Researcher: I'd like to start with the surface the binder covers on the chaperone NapD from Gammaproteobacteria: a run of strands with a helix and loops beside it, rich in glutamate but with greasy patches. The binder is a nanobody. Here are the two sequences.

Target, NapD: MAAPTHISSLLVHVRPELLAAVKANLRQLEGLELHQESPQGKLVVVLETEHERHILARIEQINALPGVLNAALVYHELLEAEGDAE

Starting nanobody: QVQLVESGGGLVQAGGSLRLSCAASRRTSRIFSMAWFRQAPGKEREFVAKINRYGTYTTYGDSVKGRFTISRDNAEYLVYLQMDSLKPEDTAVYYCAAATRVTNSIGPPAFKYWGQGTQVTVSS

Modelled complex:
């Protein structure tokens, strides 16, 4: 059986005045999708990764973006590997 | 294989409204975001609207913001496009598309499954 796909949700706190800029930078990351946002600077993002270790790498990458105060894992699930796309 | 089927297209007067629907031929947990695109004759396919897996986050093309609303029924893998205040320039074939990967992209290559399209014609 091929390795499962990891679907994770992160809570990302950002400086509210930089929300638009942070969103633009987040949108450039592959395997990431915005899930929710607030004008107070709380974002929920969803990640798709092939391995658990990639989740940590993504968290580090997000934490390094200008305007990001913190990024933390709040949900994680495994999906079976993508099967034949028939 | 998943097939997407659009419905609800037709002829409408400017200022009118239409609601498009898109249904998947089978349910699968691997359909994530869904989107509508449109293509007018002689033009490239244009992004219209996208909704995330959970129905909680939407993105719109600039030409339709405030007039169109995308929504979905997660239990039935149905996606809708409510089109209000229609203009002649909204005339196009509208395509439903589905992504099987987590992505913020609104470009056509991000979408694996495509419907055959439904014609929307807005008369002045």
């Amino acid at each position: 059986m091929a390795a499962p796909t990891h679907i994770s949700s992160l809570l990302v706190h950002v400086r509210p005045e930089l929300l638009a800029a942070v969103k633009a930078n987040l949108r450039q990351l592959e395997g990431l999708e915005l899930h929710q946002e607030s004008p107070q600077g709380k974002l929920v993002v969803v990640l798709e990764t092939e391995h658990e270790r990639h989740i940590l790498a993504r968290i580090e990458q997000i934490n390094a973006l200008p305007g990001v105060l913190n990024a933390a894992l709040v949900y994680h699930e495994l999906l079976e590997a993508e099967g034949d796309a028939e | 294989q998943v097939q997407l089927v659009e419905s609800g297209g037709g002829l409408v007067q400017a200022g009118g409204s239409l609601r498009l629907s898109c249904a998947a031929s089978r349910r699968t947990s691997r359909i994530f975001s869904m989107a509508w695109f449109r293509q007018a004759p002689g033009k490239e396919r244009e992004f219209v609207a996208k909704i995330n897996r959970y129905g909680t986050y939407t993105t719109y093309g600039d030409s339709v913001k405030g007039r169109f609303t995308i929504s979905r029924d997660n239990a039935e893998y149905l996606v809708y496009l409510q089109m209000d205040s229609l203009k002649p320039e909204d005339t196009a074939v509208y395509y439903c598309a589905a992504a099987t990967r987590v992505t913020n992209s609104i470009g056509p290559p991000a979408f694996k499954y495509w419907g055959q399209g439904t014609q929307v014609t807005v008369s002045s």

Which residues meet, counting sequentially along each chain?

Modeller: On the target, strand residues L32 to E37 form the centre, with R27 on the helix to one side, and E48, L79 and E82 to the other. On the binder, CDR1 places R30 near target E48, L79 and E82, and F32 against target I7 and L79. CDR2 brings R53 to target E77, Y54 and T56 to target H35, and Y57 to target L34, H35 and E37. CDR3 sets R101 and V102 by target E48, N104 by target R27 and L32, and K112 by target E82. All of this is computed: the complexes are predicted structures, and each verdict on binding comes from scoring those predictions, not from an experiment.

Researcher: Take T to S at position 103, in CDR3. In the parent, T103 only grazes target L32 and E33. What's the verdict on this mutation?

Modeller: Neutral. Predicted binding is essentially unchanged, so the parent stays. S103 makes the same light contact with target L32 and E33. Both side chains are small and carry a hydroxyl, which probably explains why so little changes.

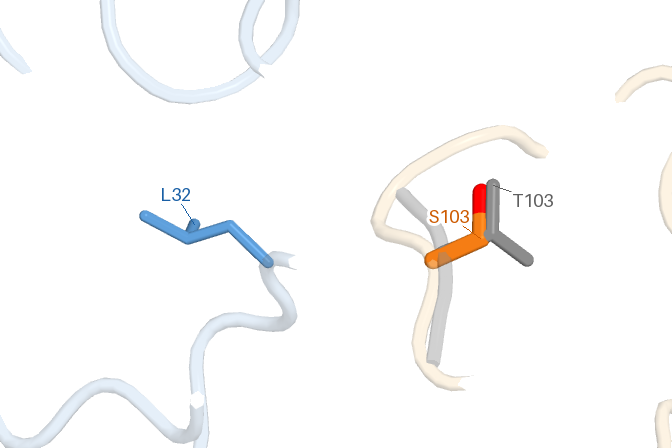
T to S at position 103, with the old side chain in gray, the new one in orange and target L32 in blue. These views use one predicted model apiece and draw its polar contacts as dashes; the text counts only contacts that most of the models share.

Researcher: The next trial pairs S to L at position 33 in CDR1 with R to H at position 101 in CDR3. S33 lightly touches target E33, while R101 lies against target E48 and forms a salt bridge with it. True or false: the pair strengthens predicted binding?

Modeller: False; predicted binding gets weaker, and the parent is kept. The model doesn't settle on a placement for either new side chain. A likely factor is the arginine, since histidine is shorter and carries less positive charge to offer E48. The mutations came together, though, so the loss can't be assigned to one of them.

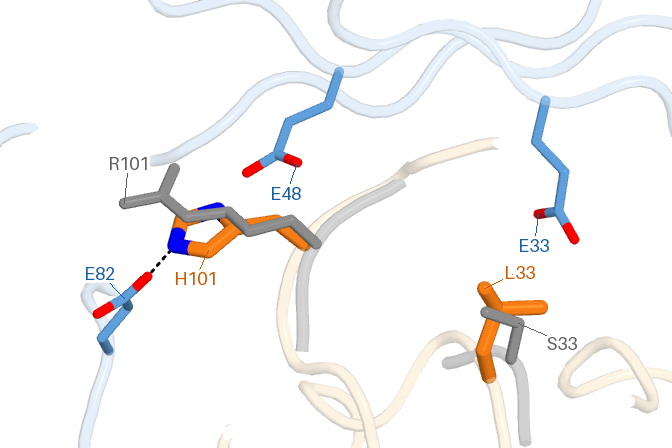
S to L at position 33 and R to H at position 101, with target E33, E48 and E82.

Researcher: Now V to K at position 102 with T to K at position 103. V102 sits among target G31, L32, E33, V46 and E48, and its backbone hydrogen-bonds to E48. T103 has only its slight contact with target L32 and E33. With both lysines in, would the predicted complex be more or less stable?

Modeller: Less stable, by prediction, so the parent carries on. Neither lysine has a reliable position. Lysine might look attractive beside target E33 and E48, but V102 also touches greasy L32 and V46, and a long charged chain probably suits that mixed pocket poorly. The two lysines weren't separated.

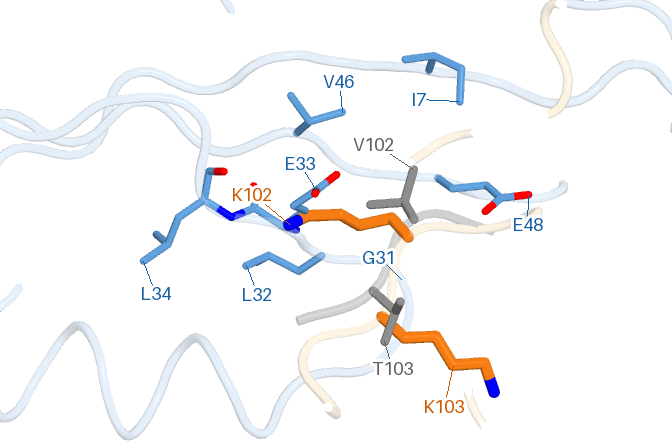
V to K at position 102 and T to K at position 103, laid onto the earlier pose, with target I7, G31, L32, E33, L34, V46 and E48.

Researcher: Next, T to M at position 103 and K to Y at position 112, both in CDR3. T103 again barely meets target L32 and E33; K112 forms a salt bridge with target E82. What's the verdict?

Modeller: Unfavourable, with weaker predicted binding. The parent is unchanged. The new contacts can't be read with confidence. Tyrosine has no positive charge with which to replace the salt bridge to E82, which may contribute, but methionine's added bulk at position 103 could matter as well.

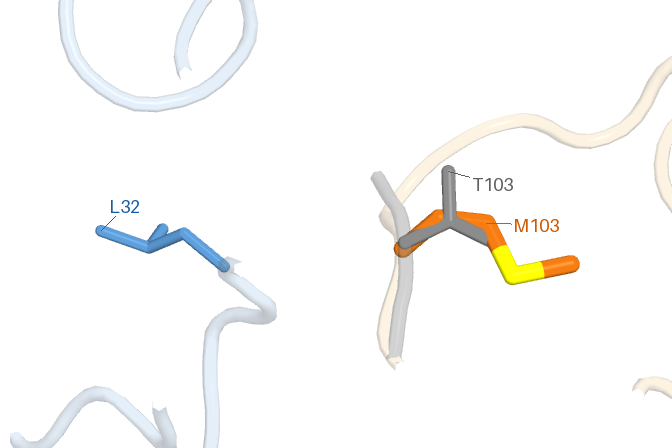
T to M at position 103, with target L32.

Researcher: Consider S to G at position 29 in CDR1 together with Y to H at position 54 in CDR2. S29 has no steady contact with the target, and Y54 lies against target H35. True or false: this pair strengthens predicted binding?

Modeller: True, predicted binding improves, and this double mutant becomes the parent. H54 still lies against target H35, and G29 now lightly touches target E82. Histidine keeps an aromatic ring at position 54, which fits the retained contact, but the contacts don't explain the gain. Nor do they show which mutation brings it.

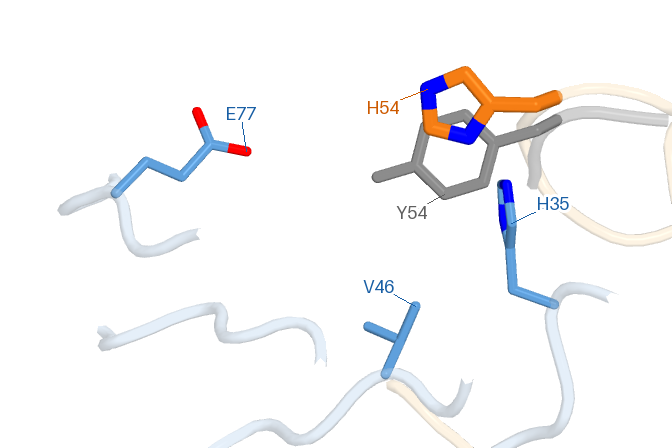
Y to H at position 54, with target H35, V46 and E77.

Researcher: With that parent, S to L at position 33 is tried alongside N to K at position 104 in CDR3. S33 has its light touch on target E33. N104 rests on target R27 and shares a backbone-to-backbone hydrogen bond with target L32. More or less stable, as predicted?

Modeller: Much less stable in the prediction, and the parent remains. Neither new residue is placed reliably. Lysine brings a positive charge close to target R27, also positive, so repulsion is a reasonable suspicion. The leucine may share the blame.

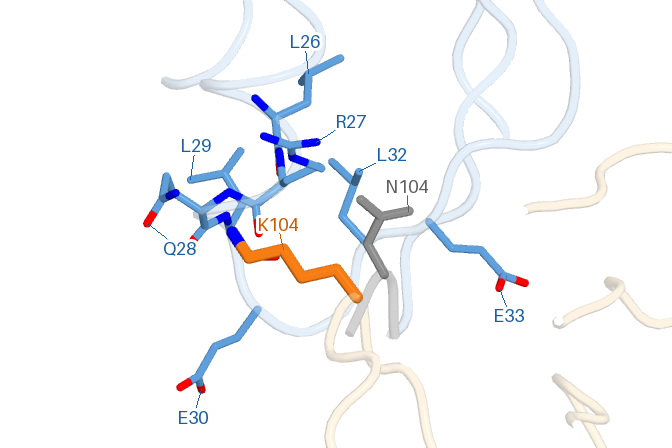
N to K at position 104, laid onto the earlier pose, with target L26, R27, Q28, L29, E30, L32 and E33.

Researcher: A single mutation now: N to L at position 52 in CDR2. N52 makes only slight contact with target E33, L34 and H35. What's the verdict?

Modeller: Unfavourable, with far weaker predicted binding. The parent holds. There is no dependable view of L52 at the interface. Leucine is close to asparagine in size but greasy, so the lost polarity beside E33 and H35 is the likelier problem. The light contacts alone wouldn't have suggested so large a drop.

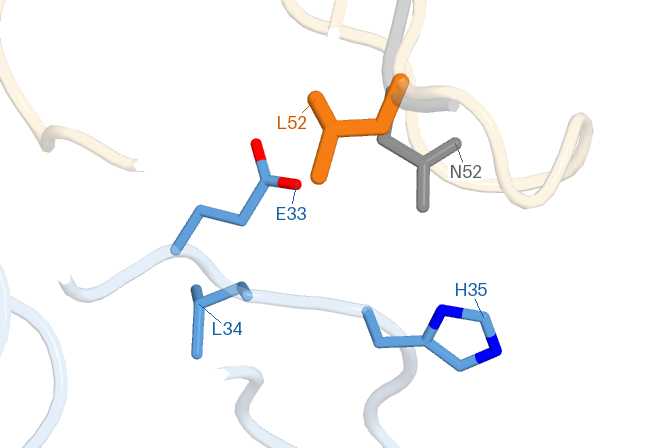
N to L at position 52, laid onto the earlier pose, with target E33, L34 and H35.

Researcher: Y to I at position 57, also in CDR2. Y57 lies across target L34, H35 and E37 and hydrogen-bonds to E37. True or false: isoleucine strengthens predicted binding?

Modeller: False; predicted binding gets much weaker, and the parent stays. I57 has no trustworthy placement. Isoleucine is greasy, but it has neither the aromatic ring nor the hydroxyl of tyrosine, so it probably can't serve L34 and E37 together.

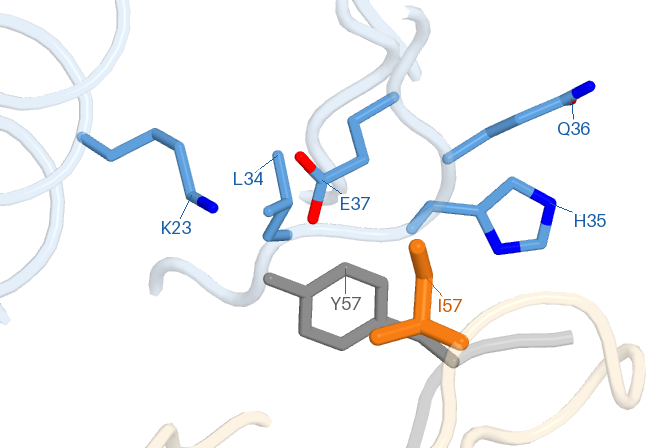
Y to I at position 57, with target K23, L34, H35, Q36 and E37.

Researcher: Back in CDR1, G to N at position 29. G29 just touches target E82. Would the predicted complex be more or less stable?

Modeller: About equally stable, by prediction, so the parent isn't replaced. N29 makes a light contact with target L79 instead of E82. One marginal contact is exchanged for another, which suggests that this spot lies at the edge of the interface and isn't demanding.

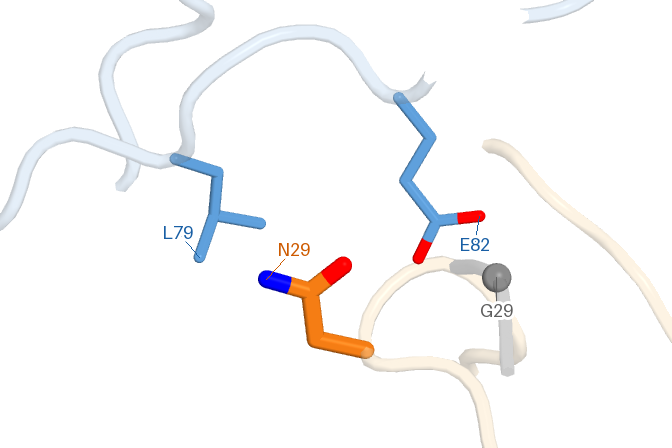
G to N at position 29, with the old binder laid onto the new pose and target L79 and E82 shown.

Researcher: Position 57 again, this time Y to N. The parent's tyrosine still covers target L34, H35 and E37, with its hydrogen bond to E37. What's the verdict?

Modeller: Unfavourable: predicted binding is far weaker, and the parent is retained. N57 can't be located with confidence. Asparagine can form hydrogen bonds, but it is small and has no ring. Polarity without an aromatic surface is probably not enough here.

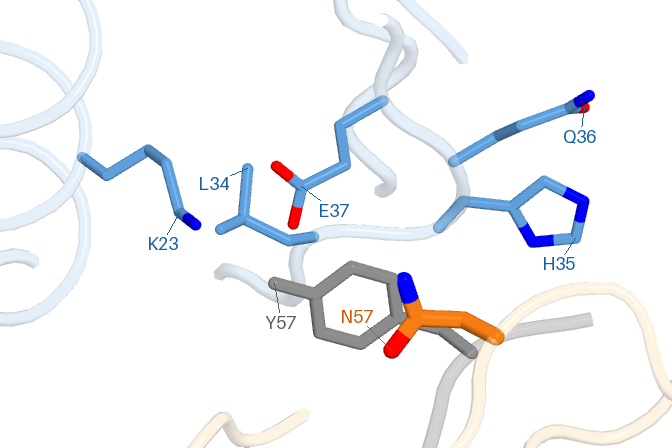
Y to N at position 57, with target K23, L34, H35, Q36 and E37.

Researcher: Now R to G at position 30 in CDR1 with N to V at position 52 in CDR2. In this parent, R30 lies against target L79 and E82 and hydrogen-bonds to target T5 and to the backbone of E80. N52 lightly meets target E33, L34 and H35. True or false: the pair strengthens predicted binding?

Modeller: False; it is predicted to bind far more weakly. The parent stays. The interface around both new residues is unresolved. Glycine has no side chain to replace arginine's contacts, and valine, like the leucine tried earlier at position 52, is greasy. Either could plausibly hurt, and this trial doesn't separate them.

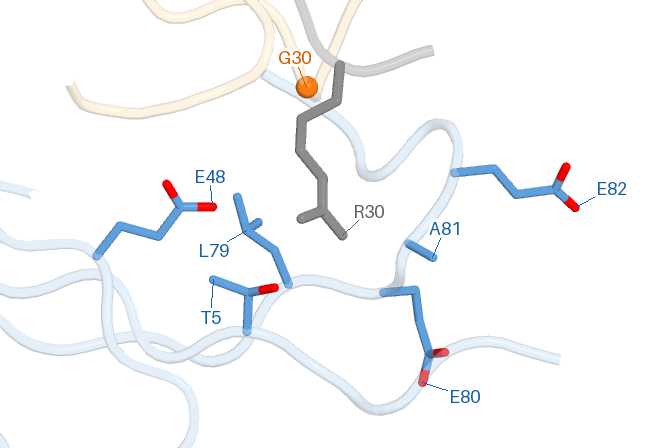
R to G at position 30, with target T5, E48, L79, E80, A81 and E82.

Researcher: The same R to G at position 30, now with Y to D at position 57. The arginine's contacts with target T5, L79, E80 and E82 are at stake, along with the tyrosine's with L34, H35 and E37. More or less stable in the prediction?

Modeller: Far less stable, as modelled, and the parent is kept. Neither replacement has a clear pose. Aspartate loses the ring and puts a negative charge near target E37, which is also negative. That is a likely penalty, though the missing arginine may add to it.

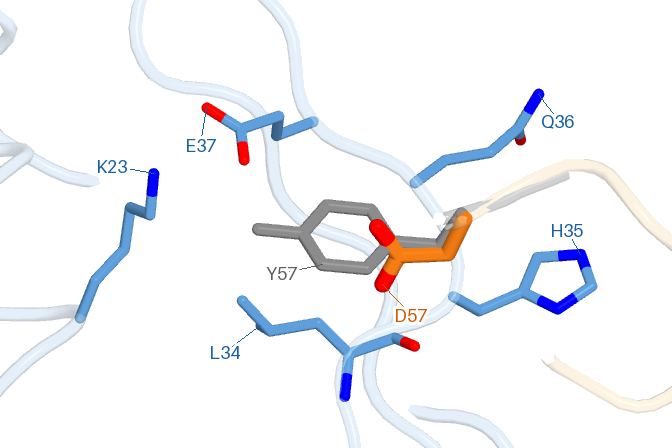
Y to D at position 57, laid onto the earlier pose, with target K23, L34, H35, Q36 and E37.

Researcher: Y to F at position 57 is a gentler change. It comes with Y to N at position 113 in CDR3, where Y113 has no steady contact with the target. Y57 still covers target L34, H35 and E37. What's the verdict?

Modeller: Unfavourable, with much weaker predicted binding, so the parent continues. The new contacts are too uncertain to describe. Phenylalanine keeps the ring but lacks the hydroxyl, so the lost hydrogen bond to E37 may matter. The change at position 113 clouds that reading.

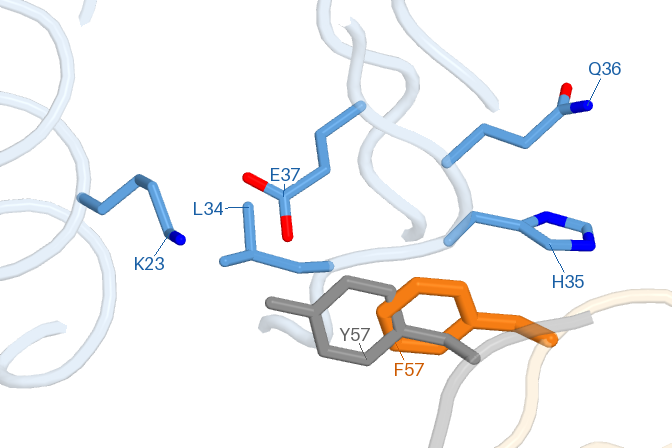
Y to F at position 57, with target K23, L34, H35, Q36 and E37.

Researcher: N to S at position 104, on its own. N104 rests on target R27 and pairs backbone to backbone with target L32. True or false: serine strengthens predicted binding?

Modeller: True, predicted binding improves, and S104 enters the parent. The contact with target R27 and the backbone pairing with L32 both remain, and the serine side chain adds a hydrogen bond to L32's backbone. A small, neutral, polar side chain seems to suit this place beside R27.

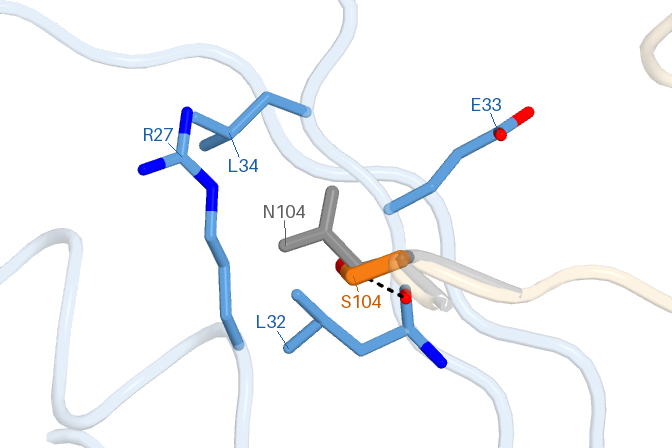
N to S at position 104, with target R27, L32, E33 and L34.

Researcher: Next, T to S at position 28 in CDR1 with R to T at position 53 in CDR2. T28 has no steady contact with the target; R53 forms a salt bridge with target E77. Does the predicted complex become more or less stable?

Modeller: More stable, by prediction, and the pair joins the parent. T53 hydrogen-bonds to target E33 through both its backbone and its side chain, while S28 still has no steady contact. The new bonds to E33 may outweigh the lost salt bridge, although the two mutations weren't tested apart.

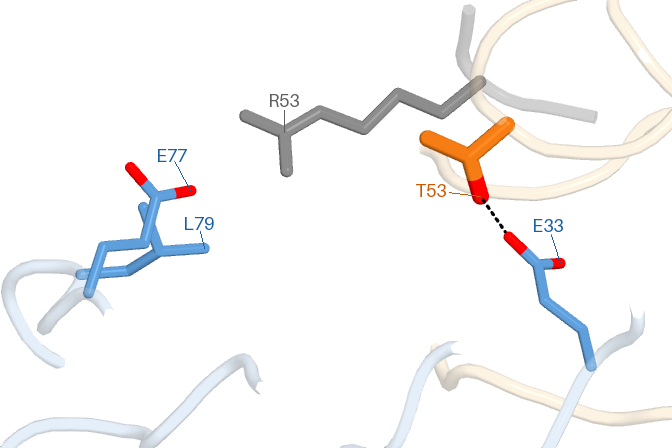
R to T at position 53, with target E33, E77 and L79.

Researcher: Y to E at position 57, with S to N at position 104. In this parent, Y57 hydrogen-bonds to target R27 and E37 and lies along L34 to E37. S104 contacts target R27 and hydrogen-bonds to L32. What's the verdict?

Modeller: Unfavourable, with far weaker predicted binding. The parent stands. Neither new side chain is confidently placed. Glutamate might pair with target R27, but it has no ring and would face negative E37. Restoring asparagine at position 104 may cost something too.

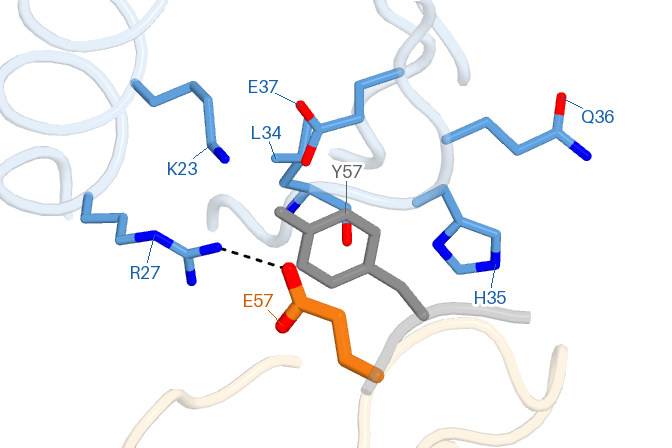
Y to E at position 57, with target K23, R27, L34, H35, Q36 and E37.

Researcher: S to P at position 33, alone. S33 only brushes target E33. True or false: proline strengthens predicted binding?

Modeller: False; predicted binding gets far weaker, and the parent isn't changed. P33 has no settled pose. So slight a contact doesn't explain so large a loss. Proline is rigid, so it may disturb the shape of CDR1 rather than spoil one contact.

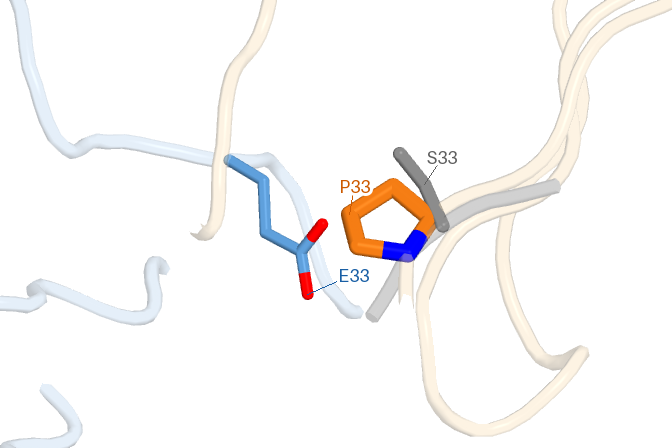
S to P at position 33, with target E33.

Researcher: Then T to I at position 53 with Y to W at position 57. T53 hydrogen-bonds to target E33 through backbone and side chain, and Y57 reaches target R27, L34, H35, Q36 and E37. More or less stable, as predicted?

Modeller: Much less stable in the prediction, so the parent is kept. The model gives no firm contacts for either residue. Isoleucine has no side-chain polarity for E33, and tryptophan is aromatic but larger and without tyrosine's hydroxyl. Both changes could hurt, and their shares are unknown.

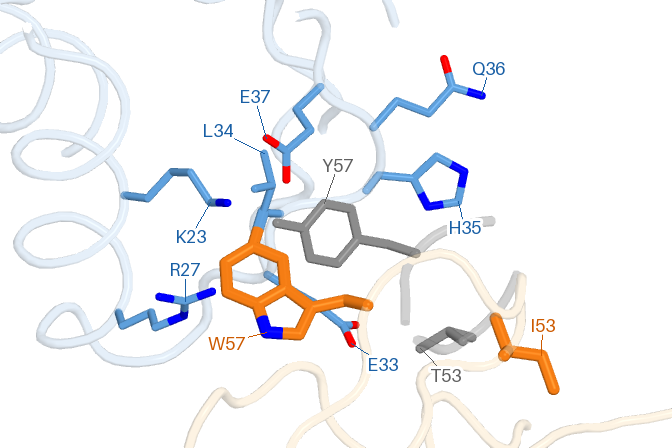
T to I at position 53 and Y to W at position 57, with target K23, R27, E33, L34, H35, Q36 and E37.

Researcher: So which design stands at the end?

Modeller: The parent that carries S28, G29, T53, H54 and S104. Its predicted binding is far better than the starting design's, with moderate confidence in the modelled interface.

Final nanobody: QVQLVESGGGLVQAGGSLRLSCAASRRSGRIFSMAWFRQAPGKEREFVAKINTHGTYTTYGDSVKGRFTISRDNAEYLVYLQMDSLKPEDTAVYYCAAATRVTSSIGPPAFKYWGQGTQVTVSS

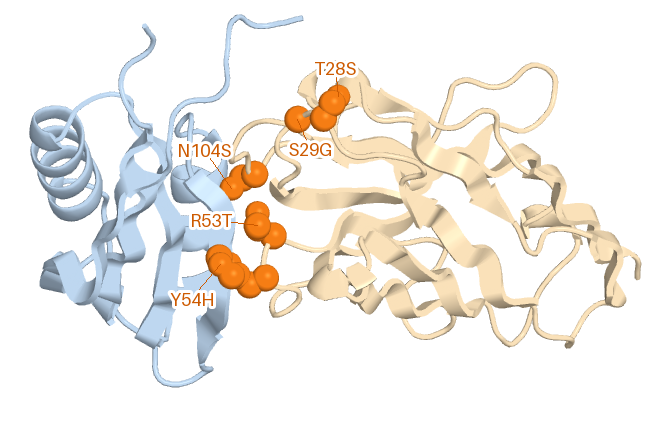
The whole final complex, with the target in pale blue, the binder in pale orange and the side chains that differ from the start as orange spheres.

Researcher: What does this target want from a binder?

Modeller: The predictions favor tyrosine at position 57 above all. It spans target L34 to E37 and also reaches R27. Isoleucine and asparagine each fail there alone, and phenylalanine, aspartate, glutamate and tryptophan fail in pairs. A ring and a hydroxyl together look best, though the paired trials leave some doubt.

Beside target R27, position 104 favors a small, neutral, polar residue, with serine ahead of asparagine. Lysine lost there, but in company with another mutation. Position 52 favors polar asparagine over greasy leucine, and position 33 favors serine over proline, even though both make only light contact.

Near target E48 and E82, the predictions favor keeping R30 and R101 for their charge and reach, and V102 for its fit among mixed neighbours. Those three were changed only in pairs, so the case for each is weaker. T53 and H54 arrived in favourable pairs and are worth keeping, without sole credit. Positions 29 and 103 have some freedom: asparagine does as well as glycine at 29, and serine as well as threonine at 103.

The thing to avoid is treating all those glutamates as a call for positive charge everywhere. Lysines at positions 102 and 103 lost together, and the pair that removed R53 gained. The predictions favor charge where it meets a glutamate directly, and polar or aromatic side chains matched to their neighbours elsewhere.